# Mutational analysis of a minibinder against a TetR family regulator

The target is a TetR family transcriptional regulator from Micromonosporaceae.

Target sequence: MTKLGDLIRALADADWDHVDALVDELDRANWEDGLQVVGAAFAVAVNRRFGPGTTPADVARYVSSARANYHDGSALPALEMEGLIRAAIGEPELADNIPPAVALGVEVFILGQLLQDAHLMPEQLDEFIAEAERTAAEYR

Starting binder sequence: RRATPAERARIRRLAREPVGKLEEPTEEEVERVFDAAVNAFEYAARLAPGLSEEERERLIEEAVMSAFVMLLARRVFRRFPR

This is the structural model for those sequences.
Amino acid sequence: MTKLGDLIRALADADWDHVDALVDELDRANWEDGLQVVGAAFAVAVNRRFGPGTTPADVARYVSSARANYHDGSALPALEMEGLIRAAIGEPELADNIPPAVALGVEVFILGQLLQDAHLMPEQLDEFIAEAERTAAEYR
Amino acid sequence: RRATPAERARIRRLAREPVGKLEEPTEEEVERVFDAAVNAFEYAARLAPGLSEEERERLIEEAVMSAFVMLLARRVFRRFPR
């Protein structure tokens, strides 16, 4: 079981104390292999949520709604959120201008939203994590 | 290879500055950003030991921004799930 698999479970369970502890540990380890797993999990979750025919306006509405769900959500960077989602679903060049420093936190936030919205059963969450780890291993 | 006292002071100063629309960080939040940013900067600087002072400054700014965006994500989840 990987640290990133634990993070994914904590996000899906809305276990914010556990998320905080895991992020603190990952920060101390400089997120080494974890960056690949987060990026892969983000891409898998986005592609499960957004089907063919998704338009830029659909993504913008999703981002606007996700930011509106939270008191401080307007502080989240809307254009970078939209760009990362669109890059994952078919416009990879949109990620080229997003600072890596911003991408990690945005990906974690959106992944958490998508996992909570998906309401995965424990077995489905296990499968999701395995897919993310396989996908990350292919990105070597 | 370690962050110099001047570099650490710069990281701490940057960690105290509000970014975007976020409310002023608490002292605990500042320390978390500071610790994460120092660690990220030192890791990056170790991988590229010949960096100029200007390049080291850019790494510092990137490390602080990364730590801050992650703190923002965690803060947003916690403060109002509605």

All structures and outcomes described here are computational predictions, untested by experiment.

## The loop before helix 2 and the face of helix 2

The first mutant, L22R, alters a binder loop leucine that grazes target D72 and A75. All told, it is predicted to bind more weakly than the starting design, which remains the incumbent. The arginine cannot be placed reliably, so its contacts offer no explanation.

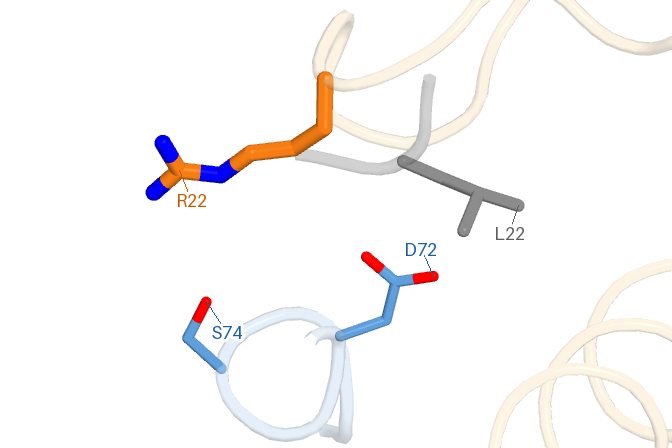
L22R superimposed on the earlier design's pose, with the old side chain in gray, the new one in orange and target D72 and S74 in blue. Each close-up shows one of several predicted models, with close polar atoms joined by dashes; some don't hold up in repeat predictions, and the text doesn't count them.

A40V enlarges a helix 2 alanine in marginal contact with target N30. The predicted outcome is a loss of affinity, and the alanine stays. No dependable bound arrangement emerges, although β-branched valine may suit the helix less well than alanine.

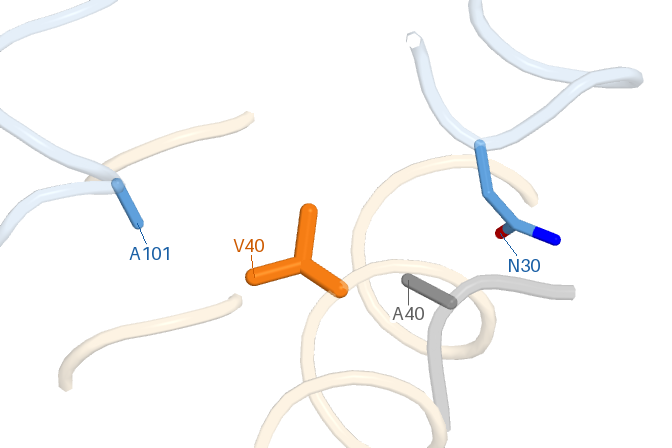
A40V with target N30 and A101.

## Helix 3 and the adjoining tail

V76L changes a helix 3 valine that rests against target Y70, D72, L76 and F109. In a word, the prediction is better, and this mutant becomes the incumbent. Leucine keeps the same partners, while binder F77 gains a backbone hydrogen bond to target W16 and contact with target V108. Removing a β-branched residue may let this part of the helix settle more favorably.

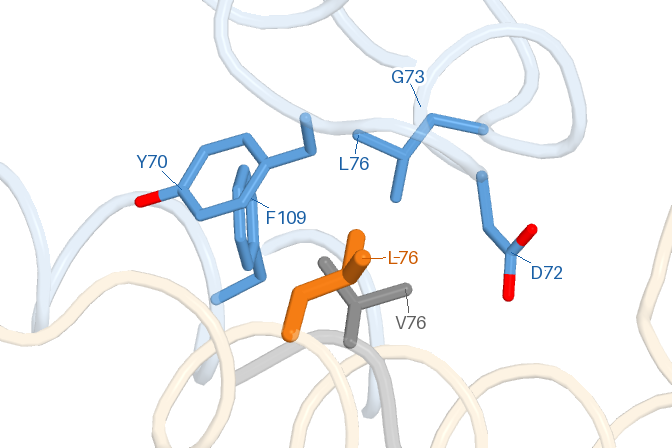
V76L with target Y70, D72, G73, L76 and F109.

F80G removes a phenylalanine side chain in the binder's tail that lies against target Y70. Modelled binding improves greatly over the incumbent, and V76L/F80G is carried forward. The glycine hardly reaches Y70, but binder L22 now packs against target D72, binder E23 forms a backbone hydrogen bond to it, and binder M65 meets target V102. Some contacts lapse, including the salt bridge from binder R79 to target D72. Less bulk or more flexibility in the tail may allow the rest of the binder to seat better.

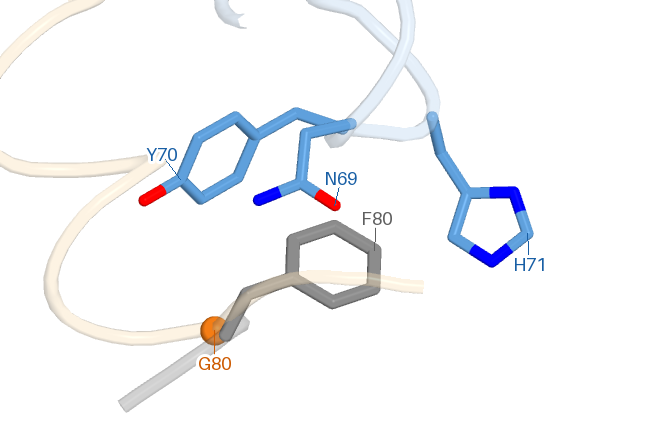
F80G with target N69, Y70 and H71.

R74D reverses the charge of a helix 3 arginine that packs against target D20 and V23 and forms salt bridges with target D20 and D24. The mutation is computed to be affinity-reducing and is not kept. The aspartate sits close to D20, and binder R32 also loses its bridge to D24. Attraction to this acidic patch has probably given way to repulsion.

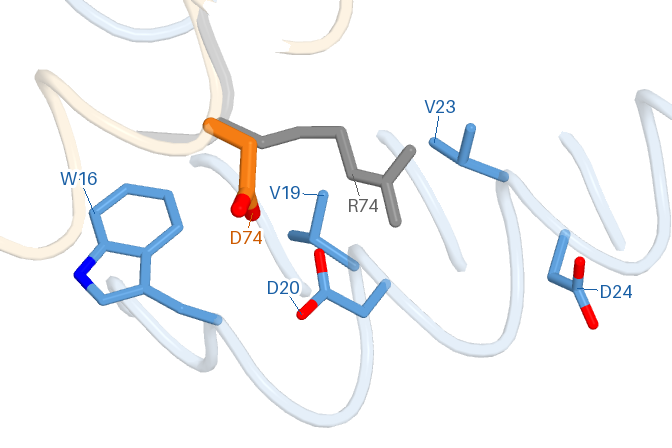
R74D with target W16, V19, D20, V23 and D24.

R75N replaces the next arginine along the helix, which pairs with target D72. Overall, the mutant is predicted to bind about as well as the incumbent, which stands. Asparagine makes no lasting target contact, but binder R79 takes up a salt bridge with D72 and may compensate.

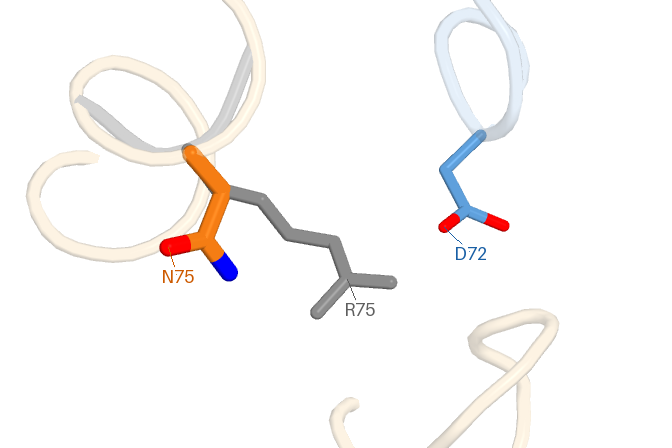
R75N with target D72.

M65A shortens a helix 3 methionine that leans on target V102. The predicted result is a large loss of affinity, so methionine is retained. Alanine only brushes target A101, and binder L22, E23 and R75 lose interactions with target D72, although binder R79 gains one. The long nonpolar side chain may help set the position of the whole binder.

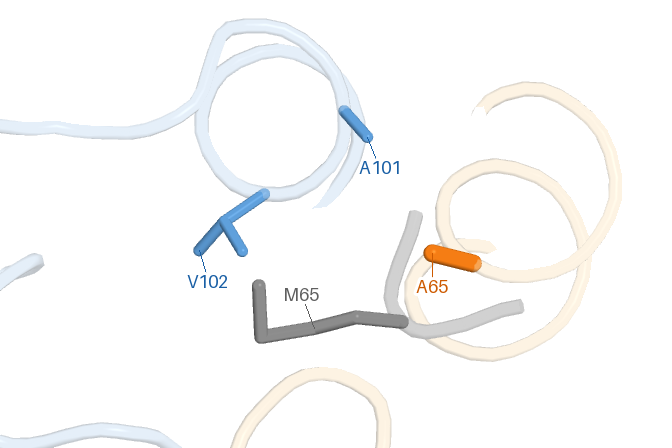
M65A with target A101 and V102.

L76A trims the binder leucine that contacts target Y70, D72, L76 and F109. The computed effect is best summed up as neutral, and leucine stays. Alanine still touches Y70 and F109, and binder R79 gains contact with target H71. Alanine and leucine both favor helices more than valine does, so backbone preference may matter more here than size.

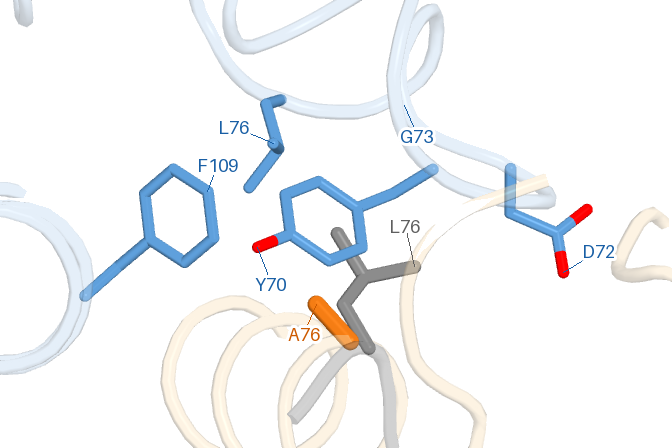
Binder L76A with target Y70, D72, G73, L76 and F109.

## Opposite target D20 and D24

R74Y puts an aromatic ring in place of the binder arginine that bridges target D20 and D24 and touches target V23. Predicted binding deteriorates relative to the incumbent, which is kept. Tyrosine contacts only D20. Binder R78 loses its D20 salt bridge and its packing against target W16, while binder R32 switches from D24 to D20. Together with R74D, this suggests that the position needs positive charge, for which bulk is no substitute.

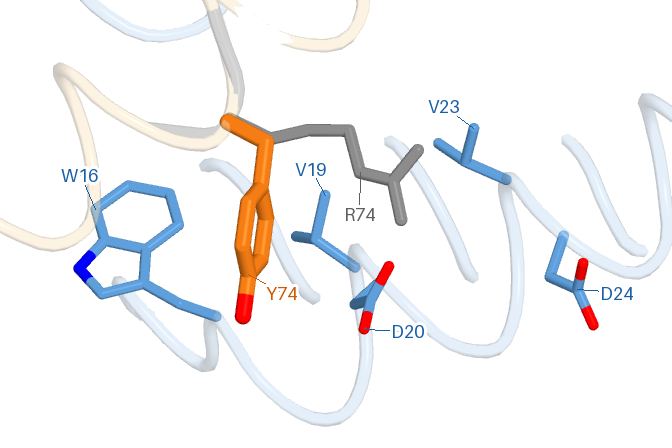
R74Y with target W16, V19, D20, V23 and D24.

R32K exchanges one basic residue for another on helix 2, where the arginine forms a salt bridge with target D24. The prediction classes it as affinity-reducing, and it is not adopted. Lysine preserves the bridge, and binder R74 adds a hydrogen bond to the backbone of target D20, so the contacts do not account for the decline.

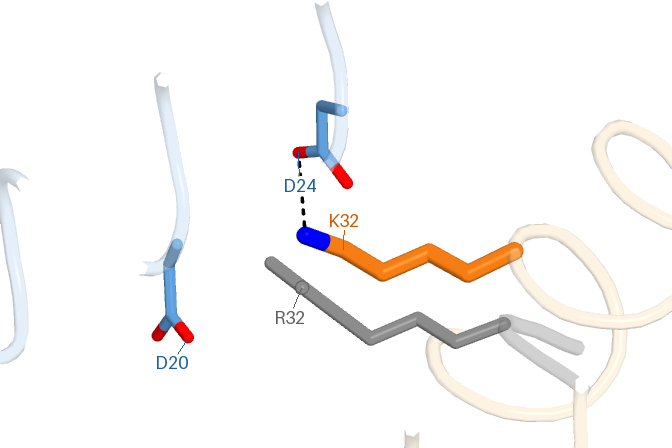
R32K with target D20 and D24.

## Around target Y70–D72 and F109

P81R replaces a proline in the binder's tail that sits against target Y70. On balance, the mutant is expected to bind much like the incumbent, and proline remains. Arginine keeps the Y70 contact and adds a salt bridge with target D117. The costs of desolvating the charges and ordering a mobile tail may cancel the benefit of the new pair.

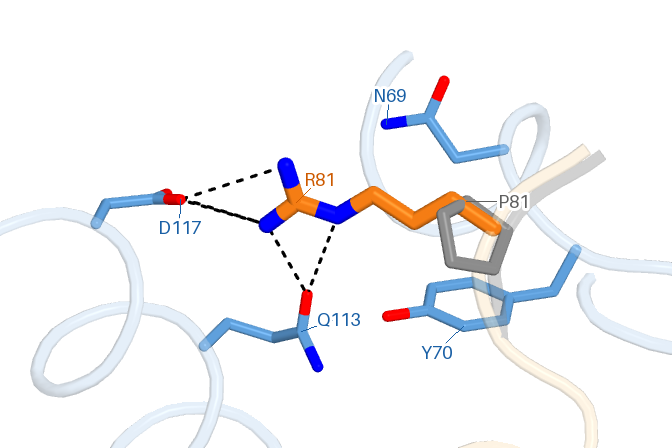
P81R with target N69, Y70, Q113 and D117.

E23K reverses the charge of a binder loop glutamate that makes a backbone hydrogen bond to target D72 while lying near its negative charge. The predicted outcome is essentially no change in affinity, and the incumbent stands. Lysine retains the hydrogen bond, removes the like-charge pairing and touches target H71. The backbone interaction may count for more here than side-chain charge.

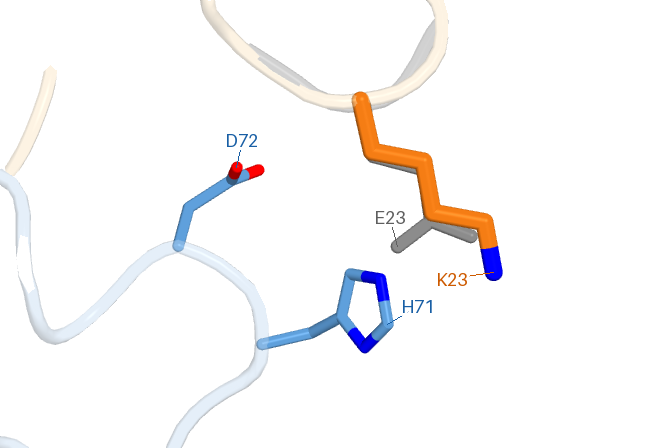
E23K with target H71 and D72.

A73M lengthens a helix 3 alanine that abuts target F109. Put briefly, the prediction is far worse, and alanine is kept. Methionine reaches target V108 as well as F109, but binder M65 loses target V102, and binder L22 and E23 lose their hold on target D72. The larger side chain probably acts as a wedge, gaining a local contact at the expense of distant ones.

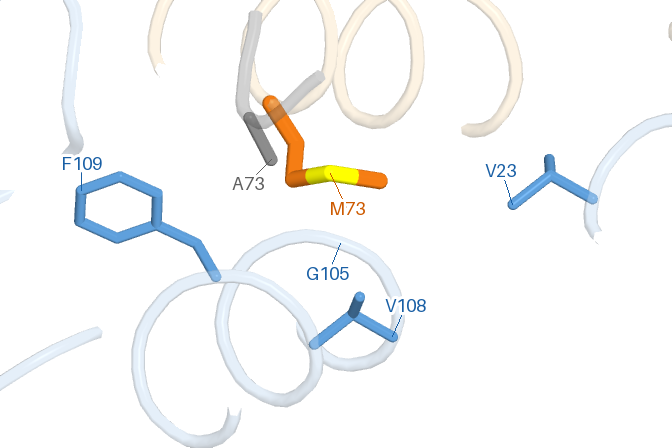
A73M with target V23, G105, V108 and F109.

L22K places a charge at the binder loop leucine, which in the incumbent packs against target D72. Modelled binding deteriorates sharply, and leucine stays. Despite its complementary charge, lysine scarcely contacts D72, and the backbone hydrogen bond from binder E23 disappears. As arginine also fares poorly here, leucine's nonpolar shape may be what holds the loop in position.

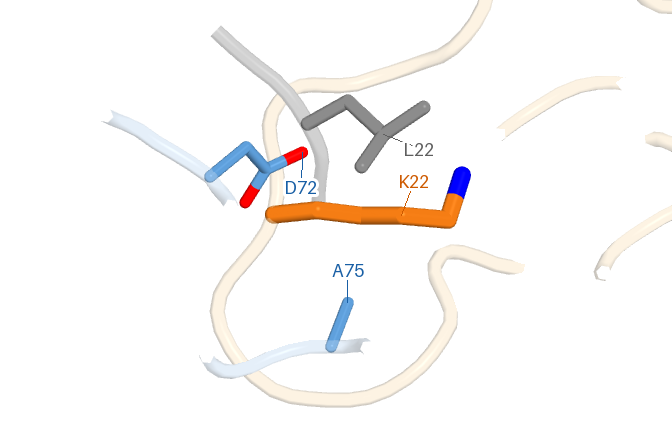
L22K with target D72 and A75.

## The middle of helix 3 and the C-terminus

S66G removes a helix 3 serine side chain that touches target A101 and hydrogen-bonds to its backbone. The mutation is computed to be affinity-enhancing, making S66G/V76L/F80G the incumbent. Glycine only skims target A101 and V102, but binder E62 and V69 gain contacts with target P99 and P77, respectively. A closer approach of the helix may outweigh the loss of both the hydrogen bond and the salt bridge from binder R32 to target D24.

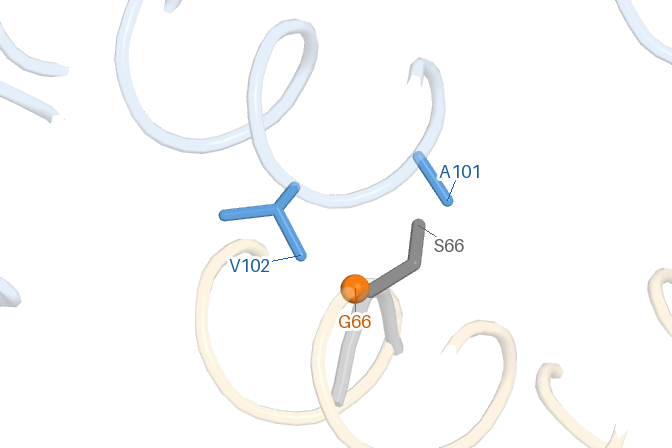
S66G with target A101 and V102.

R82N changes the binder's C-terminal arginine, which shares a backbone-to-backbone hydrogen bond with target N69 and lies against target H71. All told, predicted binding is about the same, and the mutation is not carried forward. Asparagine keeps that bond, adds hydrogen bonds to the backbone of target A68 and H71, and packs against target N69 and Y70. At a chain end, such bonds may merely replace those made with water.

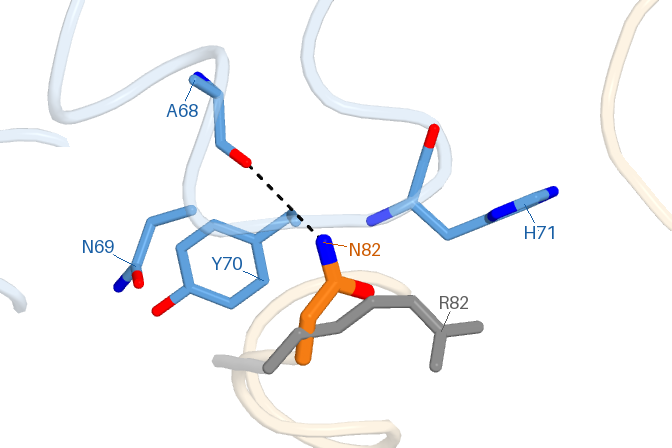
R82N with target A68, N69, Y70 and H71.

M70Q introduces a polar amide at a helix 3 methionine nestled among target V23, W31, L104, G105 and V108. The predicted outcome is a loss of affinity, and methionine is retained. Glutamine contacts only V23, although binder R32 regains its bridge to target D24. The two side chains are similar in length, so the likely cause is a poor match between the amide and this hydrophobic pocket.

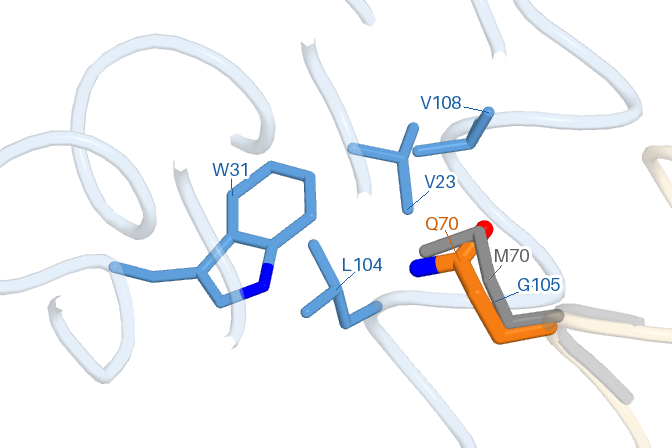
M70Q with target V23, W31, L104, G105 and V108.

## The interface as a whole

The best design in the series is S66G/V76L/F80G. It is predicted to bind far better than the starting design, and its interface is modelled with confidence.

Final binder sequence: RRATPAERARIRRLAREPVGKLEEPTEEEVERVFDAAVNAFEYAARLAPGLSEEERERLIEEAVMGAFVMLLARRLFRRGPR

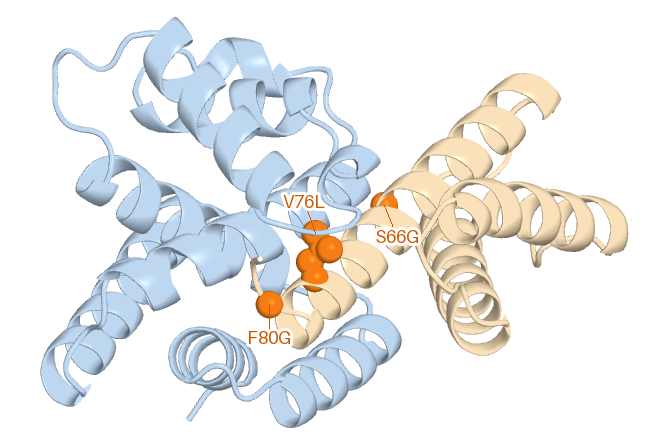
The whole final complex, with the target in pale blue, the binder in pale orange and the side chains that differ from the start as orange spheres.

The predictions favor a binder whose helix 3 presents nonpolar side chains to the target's hydrophobic surface and basic ones to its acidic patch. Binder M65 and M70 supply long nonpolar side chains, the former to target V102 and the latter to the pocket around target W31. Binder R74 pairs with target D20 and D24. Binder V69, L72, F77 and R78 extend this face, and binder N39 and Y43 meet target N30, although none of these is varied here. Outside helix 3, leucine is preferred to a basic residue at binder position 22, and arginine to lysine at 32.

Elsewhere on the binder, the predictions favor small residues: glycine at 66 and 80, and alanine at 40 and 73. Position 76 accepts leucine or alanine, with leucine preferred to valine. Positions 23, 75, 81 and 82 tolerate the mutations tried, and extra polar contacts from the tail bring no clear predicted gain. The changes to avoid are shortening M65, making M70 polar, removing the positive charge at 74, adding one at 22, and putting bulk at 73, where the binder appears to fit the target closely already.